Client: The target is the regulatory protein RecX from Pseudidiomarina.

Target sequence: MVAEEATSEELRVQAEESLLRLLGRREHSQFELRQKLRQRGFPNDIIQALLVKAETNGWQSDERYTEIWLRQQLATGNGPLKIKAKAASKGIGSELLDHALMQAEPDWVAIGFEQLCKRFGAAPAAQKSEREKRMRYLQGRGFNFDHVKQILAQQNASDDAHSY

Starting minibinder: MKFSKELLDLIIAGIEGYANNPNFDAEKFFEEVLEMFKGQYTDEEFEEIKKLYEEGLKKVKEENQ

In silico complex, binder last:
């Protein structure tokens, strides 16, 4: 009884120290912290209590994590479908992601166009095979069909204005 | 390969998303993927990839129990 209580308190202290070191490096999602603390061998009940404490004390916030993470995804030039799948694999709930997207109000066509130009330059595709390659690239980044069409059309319109 | 790498990667990502977050609406996600590739595959090909996706989700659901 006494030895078990001392062991539990020692584990709580160690788990909290581990969590605070992780959060001192960067924001983490609650899902990510749970995975890392599980990997370090802490019992689930200790981890769960600690995650509640961390959220209550403001040490951790899935909202802050999601905002920073989403900003990075947009800067990388990822489209909405890729972001959705990656958020799920990070344990970010769909409601939280939808809220973050509503606040960011990303211009998907502008984001995709910038990424396309960084990869392929500003000039439109000279041949059908190059246009198809660019379409596959944008699709692989998670842009939907309507966005891909608009992105490629914007590149053509820019070239036409330049030609005149 | 019948299906592009880009489509298969998205299908795998959807299954992994569900595996890591059971509240992820994997069915809605798949519908969005199909819309993304509209016109690039036949209806029969879409049924094939749908069956693969559903099999992956079923396996994850069984493992999570």
């Amino acid at each position: 009884m006494v030895a078990e209580e001392a062991t539990s308190e020692e584990l709580r202290v160690q788990a909290e120290e581990s969590l605070l070191r992780l959060l001192g490096r960067r924001e983490h999602s609650q899902f990510e912290l749970r995975q890392k603390l599980r990997q370090r061998g802490f019992p689930n009940d200790i981890i769960q209590a600690l995650l509640v404490k961390a959220e209550t004390n403001g040490w951790q916030s899935d909202e802050r994590y999601t905002e920073i993470w989403l900003r990075q995804q947009l800067a990388t030039g990822n489209g909405p479908l890729k972001i959705k799948a990656k958020a799920a694999s990070k344990g970010i709930g769909s409601e939280l992601l939808d809220h973050a997207l509503m606040q960011a109000e990303p211009d998907w066509v502008a984001i995709g166009f910038e990424q396309l130009c960084k990869r392929f330059g500003a000039a439109p595709a000279a041949q059908k095979s190059e246009r198809e390659k660019r379409m596959r690239y944008l699709q692989g980044r998670g842009f939907n069909f309507d966005h891909v069409k608009q992105i490629l059309a914007q590149q053509n319109a820019s070239d036409d204005a330049h030609s005149y | 390969m019948k299906f592009s790498k880009e489509l298969l990667d998205l299908i795998i990502a959807g299954i992994e998303g569900y595996a890591n977050n059971p509240n992820f609406d994997a069915e809605k996600f798949f519908e969005e993927v199909l819309e993304m590739f509209k016109g690039q595959y036949t209806d029969e090909e879409f049924e094939e990839i749908k069956k693969l996706y559903e099999e992956g989700l079923k396996k994850v659901k069984e493992e999570n129990q």

All structures and binding effects here are computed predictions, not measurements.

Rate p.Asn20Val in the binder as positive, negative or null for predicted affinity.

Consultant: Null, most likely. In the first helix, valine keeps asparagine's contact with target Phe31 but cannot hydrogen-bond to the backbone of target Ser89. Binder Gln40 gains a hydrogen bond to target Gln139, perhaps compensating. The starting sequence remains the working design.

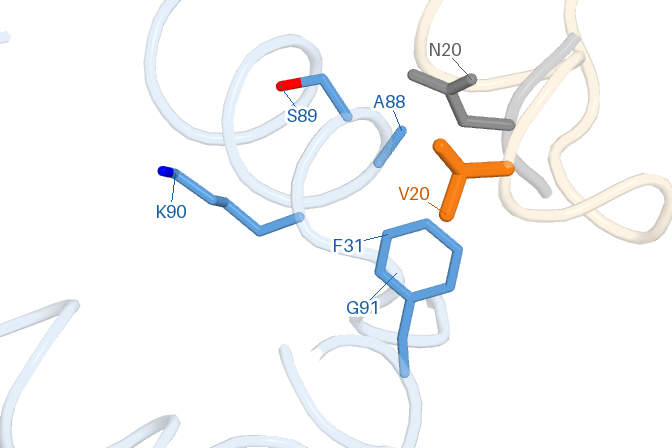
p.Asn20Val near target Phe31 and Ser89, with the old side chain gray, the new one orange and target residues blue. Here and below, any dashes link polar atoms that lie close in one sampled model; the text goes by what most predictions agree on, which may be fewer bonds.

Client: Assume p.Glu32Trp/p.Met36Tyr is introduced. Is binding predicted to drop?

Consultant: Yes, it is predicted to drop, and no reliable binding arrangement emerges. In the second helix, Glu32 forms a salt bridge with target Lys84, while Met36 lies against target Leu81, Gln139 and Gly142. The aromatics remove that charge pairing and may be too bulky, though either could be responsible.

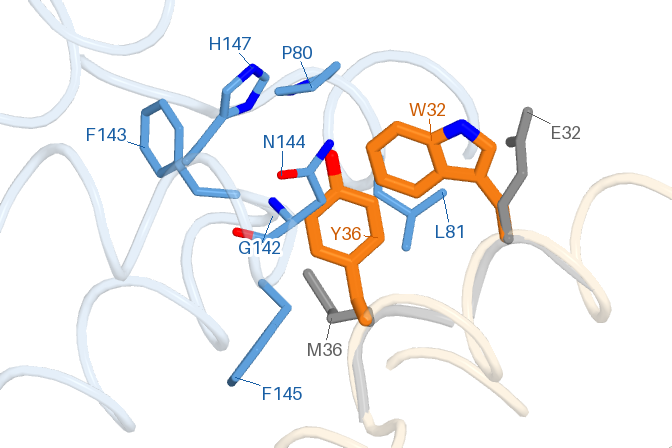
p.Glu32Trp/p.Met36Tyr laid onto the earlier pose, near target Leu81, Gly142 and Phe143.

Client: I'm curious whether p.Asn20His/p.Phe37Gly leaves the target bound more firmly than the working design does.

Consultant: Yes, far more firmly, by prediction. His20 rests against target Ser89, giving up asparagine's hydrogen bond and its contact with target Phe31. In the second helix, Phe37 has no steady target contact, and its replacement grazes target Gln139. The binder shifts: its Glu6 meets target Tyr137, its Leu10 meets target Leu81 and Lys82, and its Phe29 leaves target Lys84. Removing the phenyl ring may permit this seating, but the replacements come together. This becomes the working design.

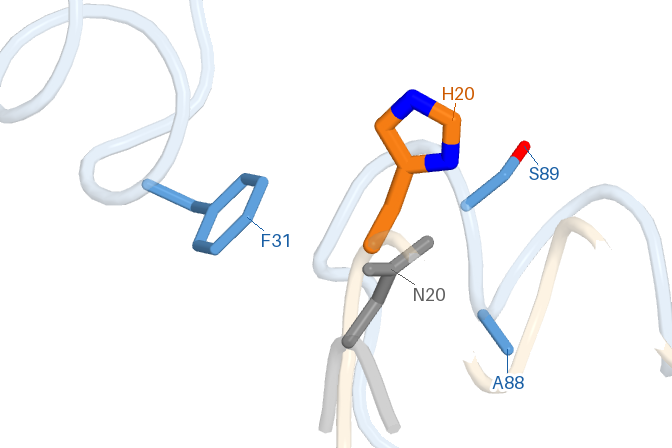
p.Asn20His beside target Phe31, Ala88 and Ser89.

Client: Could you tell me whether p.Leu10Ala/p.Val33Ile improves predicted affinity?

Consultant: No, predicted affinity drops sharply, with no dependable placement of the binder. Its Leu10, in the first helix, covers target Leu81, Lys82 and Gly140, and its Val33, in the second, also touches target Leu81. Alanine may leave a hollow, or isoleucine may crowd the shared patch.

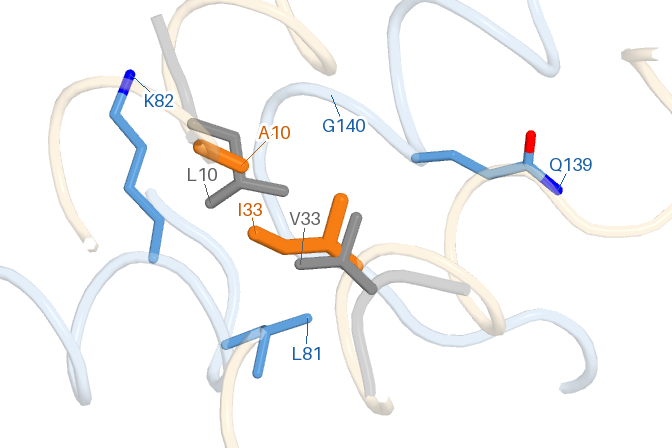
p.Leu10Ala/p.Val33Ile laid onto the earlier pose, near target Leu81, Lys82 and Gly140.

Client: How does p.Gly17Ala/p.Met36Ile rate for predicted affinity?

Consultant: Positive, most likely. Binder Gly17 only skims target Ala85, Ala88 and Ser89, whereas alanine settles against Ala85 and generally steadies a helix. Ile36 keeps methionine's contacts with target Leu81, Gln139 and Gly142, including the backbone hydrogen bond to Gln139, and trades target Phe143 for Asn144. Either may improve the fit, and both join the working design.

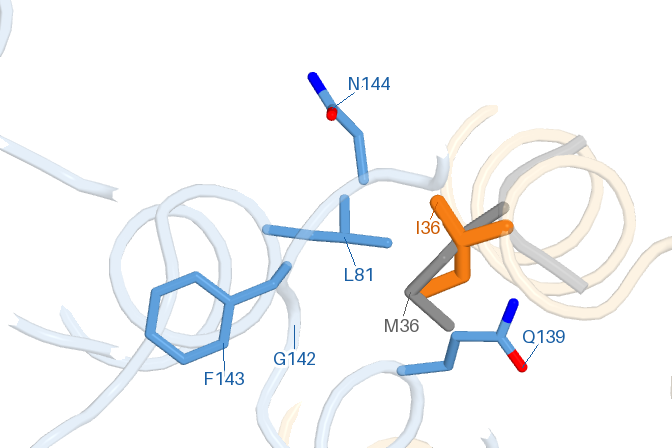
p.Met36Ile among target Leu81, Gln139, Gly142, Phe143 and Asn144.

Client: Assume p.Leu10Trp/p.Gln40Trp is introduced. Is binding predicted to drop?

Consultant: Yes, steeply. Trp10 keeps target Leu81 but swaps Lys82 and Gly140 for Gly142. In a binder loop, Gln40 touches target Met135 and Arg136, hydrogen-bonding to the latter through backbone; Trp40 abandons Arg136 and reaches toward target Phe145 and Val148. The binder moves, and despite a new salt bridge from its Lys28 to target Asp98, its Glu6 loses target Tyr137 and Arg141, and its Ala17 loses target Ala85. The large rings seem to displace the first helix.

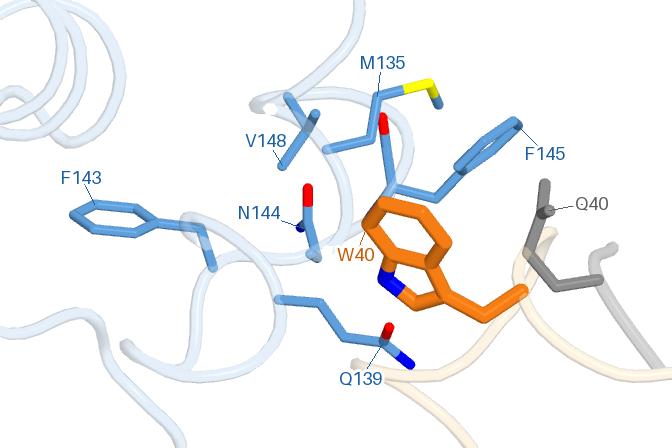
p.Gln40Trp near target Met135, Phe145 and Val148, with the old binder laid onto the new pose.

Client: I'd appreciate your insight on whether p.Ile49Leu leaves the target bound more firmly.

Consultant: Yes, more firmly in the prediction. Neither side chain at this third-helix position steadily touches the target, although binder Ala17 gains a backbone hydrogen bond to target Ser89. Leucine may settle the binder's own fold, but the contacts offer no direct explanation. The working design takes on Leu49.

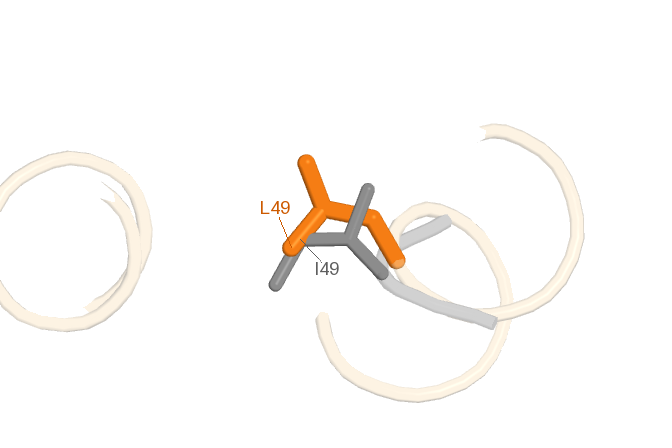
p.Ile49Leu, with no target residue close enough to be drawn.

Client: Please tell me whether p.Ile36Asp improves predicted affinity.

Consultant: No, it falls a long way. Aspartate holds none of isoleucine's contacts with target Leu81, Gln139, Gly142 and Asn144. The binder shifts, its Leu10 leaving target Leu81 and its Gln40 no longer resting on target Arg136. Burying a carboxylate against this partly nonpolar patch is probably too costly. Ile36 stays.

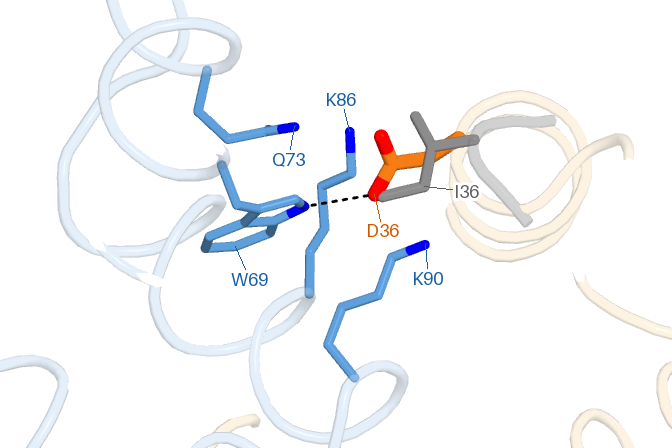
p.Ile36Asp near target Trp69, Gln73, Lys86 and Lys90, with the old binder laid onto the new pose.

Client: Rate p.Ala19Lys/p.Asn64Gln for predicted affinity.

Consultant: Null, most likely. These positions, in the first and third helices, have no steady target contact before or after. Binder Ala17 loses its hydrogen bond to target Ser89, which suggests that bond alone matters little. Neither replacement is kept.

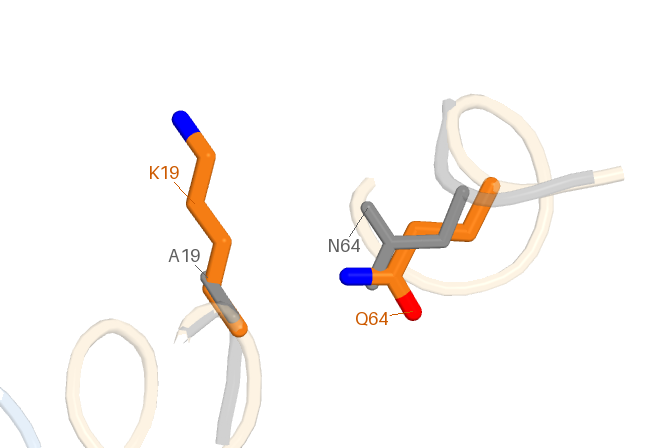
p.Ala19Lys/p.Asn64Gln, with no target residue close enough to be drawn.

Client: With p.Leu34Ala/p.Asn64Gln, is binding predicted to drop?

Consultant: No, it is predicted to stay level. Binder position 34 is in the second helix, but like position 64 it makes no lasting target contact with either side chain, which probably explains the tolerance. The working design is unchanged.

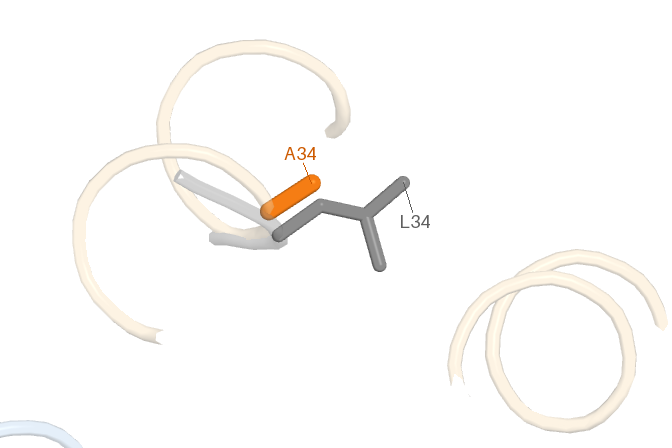
p.Leu34Ala, with no target residue near enough to show.

Client: I'm curious whether p.Asn21His/p.Phe24Tyr gives a firmer hold on the target.

Consultant: No, the predicted hold is much weaker. Both sit in the loop after the first helix. Asn21 only brushes target Ala88, and histidine adds a hydrogen bond to that residue's backbone. However, Phe24 covers target Ala85 and Ala88, while tyrosine keeps only Ala88, and binder Ala17 loses target Ala85 and Ser89. The hydroxyl or the histidine ring may disturb a close fit over these alanines.

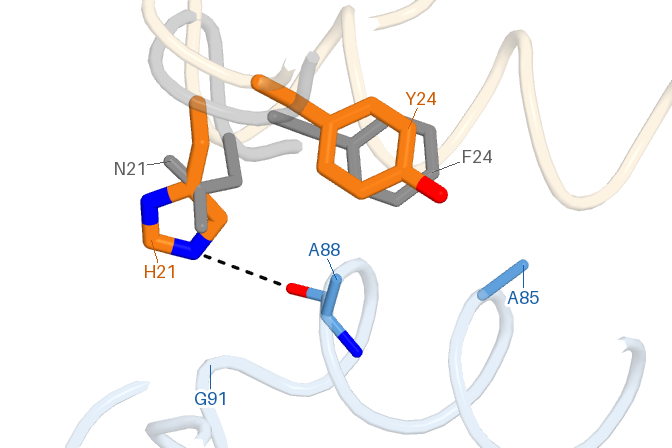
p.Asn21His/p.Phe24Tyr near target Ala85, Ala88 and Gly91.

Client: I'd be obliged to know whether p.Ala13Gln improves predicted affinity.

Consultant: No, predicted affinity drops greatly. Ala13, in the first helix, lightly touches target Ala85 and Ser89; glutamine reaches target Lys82 and Lys86 instead. A longer polar side chain presumably fits poorly where the binder and target helices run close together, despite its new contacts.

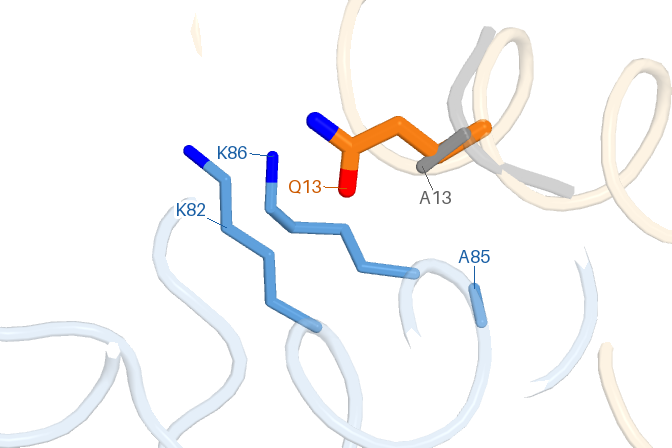
p.Ala13Gln beside target Lys82, Ala85 and Lys86.

Client: Is p.His20Asn positive, negative or null for predicted affinity?

Consultant: Null, most likely. Histidine now touches target Phe31 and Ser89; asparagine gives up Phe31 but hydrogen-bonds to the Ser89 backbone, apparently an even trade. This hints that the earlier gain owes more to binder Gly37, though the design has changed since. His20 stays.

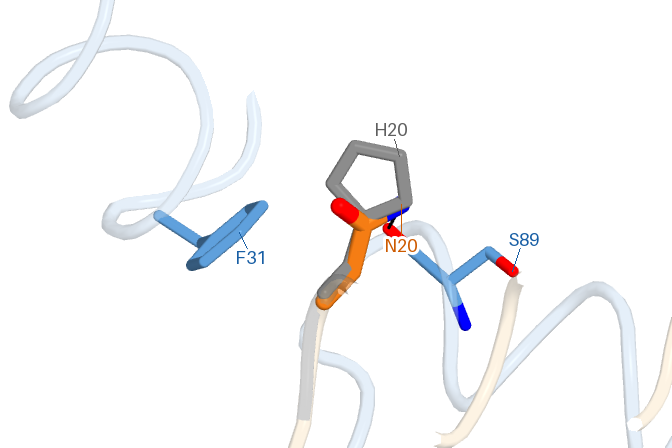
p.His20Asn beside target Phe31 and Ser89.

Client: Assume p.Leu7Gln is introduced. Is binding predicted to drop?

Consultant: No, it should stay about level. Leu7, in the first helix, barely reaches target Gly140, and glutamine merely skirts target Arg136, Gln139 and Gly140. Target Arg136 gains a salt bridge with binder Glu45 while losing its packing against binder Gln40. This edge position seems to accept either chemistry, and Leu7 is retained.

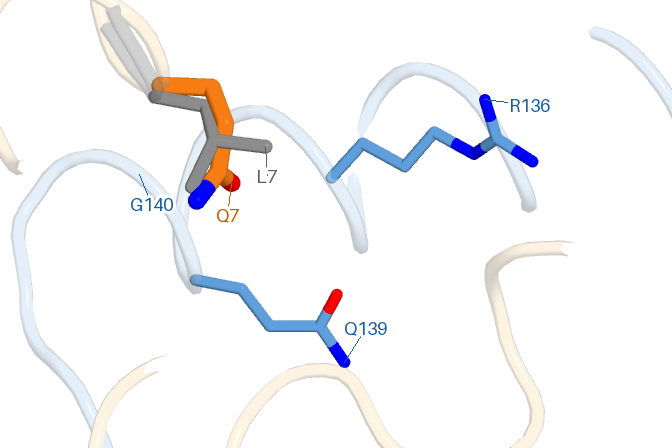
p.Leu7Gln near target Arg136, Gln139 and Gly140.

Client: I wonder whether p.Ala13Glu/p.Phe29Ile leaves the target bound more firmly.

Consultant: No, far less firmly by prediction, and the binder's position becomes uncertain. Phe29, in the second helix, lies across target Leu81 and Ala85, which isoleucine may cover less well. Glutamate also puts length and charge where binder Ala13 skims target Ala85 and Ser89. Their effects cannot be separated here.

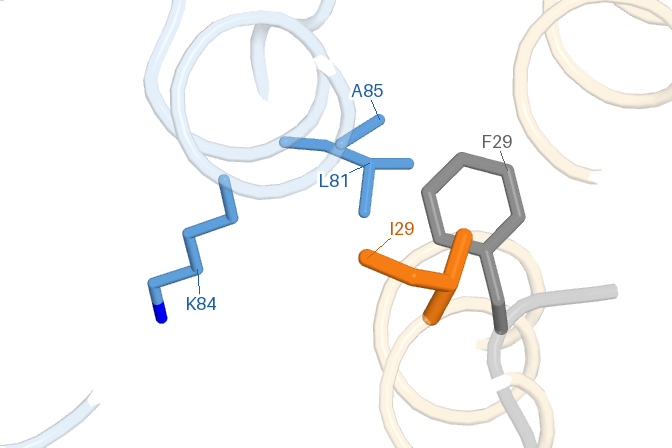
p.Phe29Ile near target Leu81, Lys84 and Ala85.

Client: Could you tell me whether p.Glu6Ile improves predicted affinity?

Consultant: No, it drops heavily, and no trustworthy complex emerges. Glu6, early in the first helix, lies against target Tyr137, Gly140 and Arg141. A flexible acidic side chain plausibly suits the nearby arginine better than a branched hydrocarbon does, although no salt bridge is predicted there.

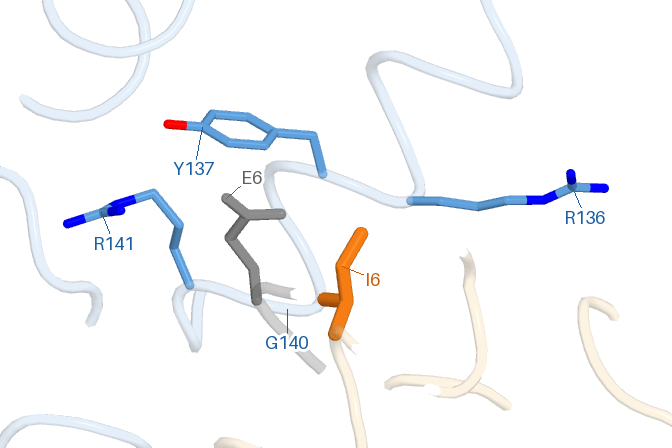
p.Glu6Ile near target Tyr137, Gly140 and Arg141.

Client: Rate p.Ile36Met/p.Gln40Asp for predicted affinity.

Consultant: Strongly negative, most likely. Met36 keeps target Gln139 and Gly142 and picks up Phe143, but loses Leu81 and Asn144. Asp40 retains the backbone hydrogen bond to target Arg136 and adds a bond to Gln139, yet no longer nestles against Met135 and Arg136. Binder Ala17 also loses its bond to target Ser89. Methionine serves in earlier designs, so the short aspartate is suspect, but it is not isolated.

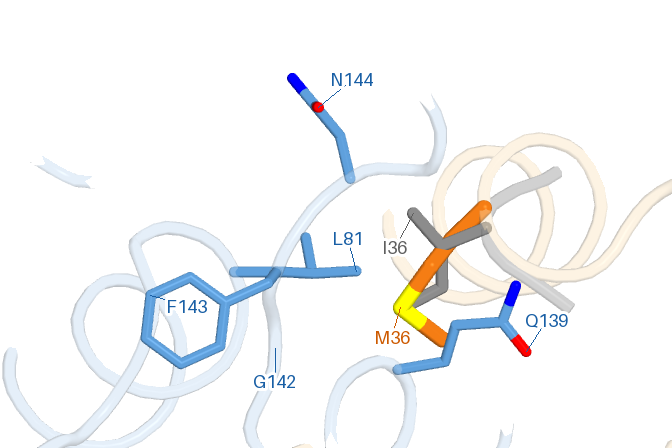
p.Ile36Met among target Leu81, Gln139, Gly142, Phe143 and Asn144.

Client: Suppose p.Leu10Arg/p.Ala13Glu is introduced. Is binding predicted to drop?

Consultant: Yes, severely, leaving no convincing arrangement. Arginine puts positive charge where binder Leu10 meets target Leu81, Lys82 and Gly140, while glutamate enlarges binder position 13 beside target Ala85. Lost nonpolar contact, repulsion from the lysine and crowding could all contribute.

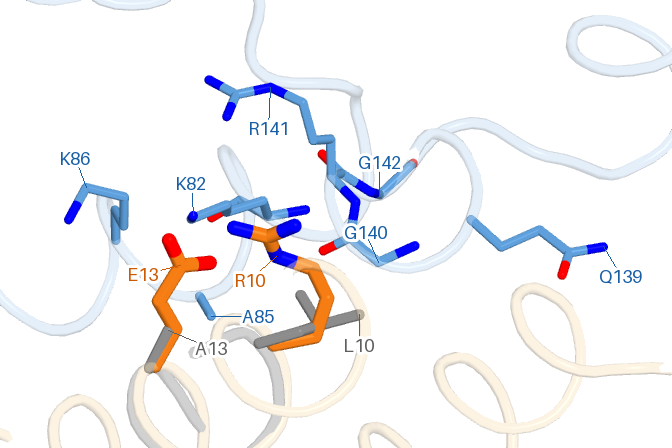
p.Leu10Arg/p.Ala13Glu laid onto the earlier pose, near target Lys82, Ala85, Lys86 and Gly140.

Client: I'm curious whether p.Glu32Leu leaves the target bound more firmly.

Consultant: No, the predicted binding is far weaker, with no secure placement. Binder Glu32 both touches target Leu81 and pairs with target Lys84. Leucine could supply the nonpolar contact but not the charge, so the salt bridge probably matters, consistent with the earlier tryptophan variant here.

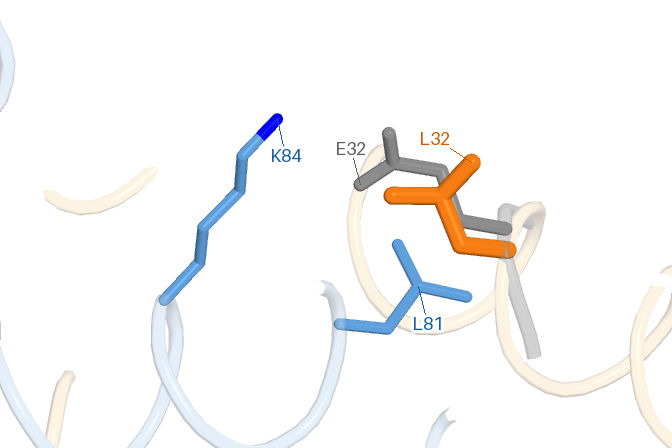
p.Glu32Leu beside target Leu81 and Lys84.

Client: Which design is best overall?

Consultant: The working design, carrying p.Gly17Ala/p.Asn20His/p.Met36Ile/p.Phe37Gly/p.Ile49Leu. It is predicted to bind far better than the start, with a confidently modelled interface.

Final sequence: MKFSKELLDLIIAGIEAYAHNPNFDAEKFFEEVLEIGKGQYTDEEFEELKKLYEEGLKKVKEENQ

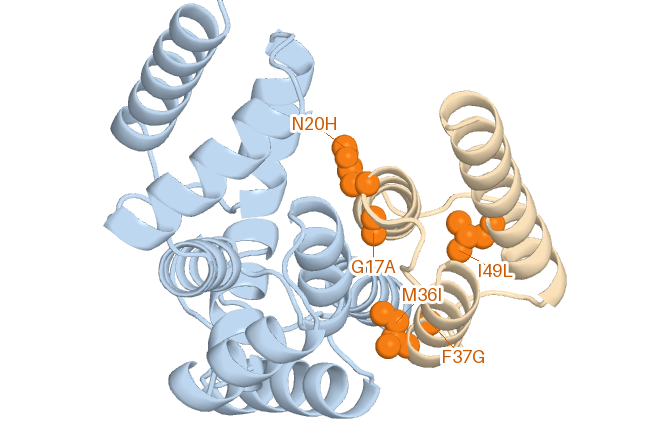
The whole final complex, with the target pale blue, the binder pale orange and side chains that differ from the start as orange spheres.

Client: What does this target want from a binder?

Consultant: The predictions favor nonpolar cover for target Leu81, Ala85 and Ala88, supplied by binder Leu10, Phe24, Phe29 and Ile36, with small alanines at 13 and 17. Around this, they favor binder Glu32 paired with target Lys84, Glu6 against target Tyr137 and Arg141, and Gln40 along target Met135 and Arg136, where binder Tyr41 also touches the arginine. Binder position 20 accepts histidine or asparagine, and valine in the starting design. Gly37 and Leu49 accompany gains, probably indirectly, while binder positions 7, 19, 34 and 64 tolerate the replacements tried.

The predictions disfavor charge at binder position 36, longer polar side chains at 13, and hydrophobic replacements for the glutamates at 6 and 32. Variants changing binder position 10, 24, 29 or 40 also fare badly, though always with another replacement alongside. A close fit appears to count for more than extra bulk or an added hydrogen bond.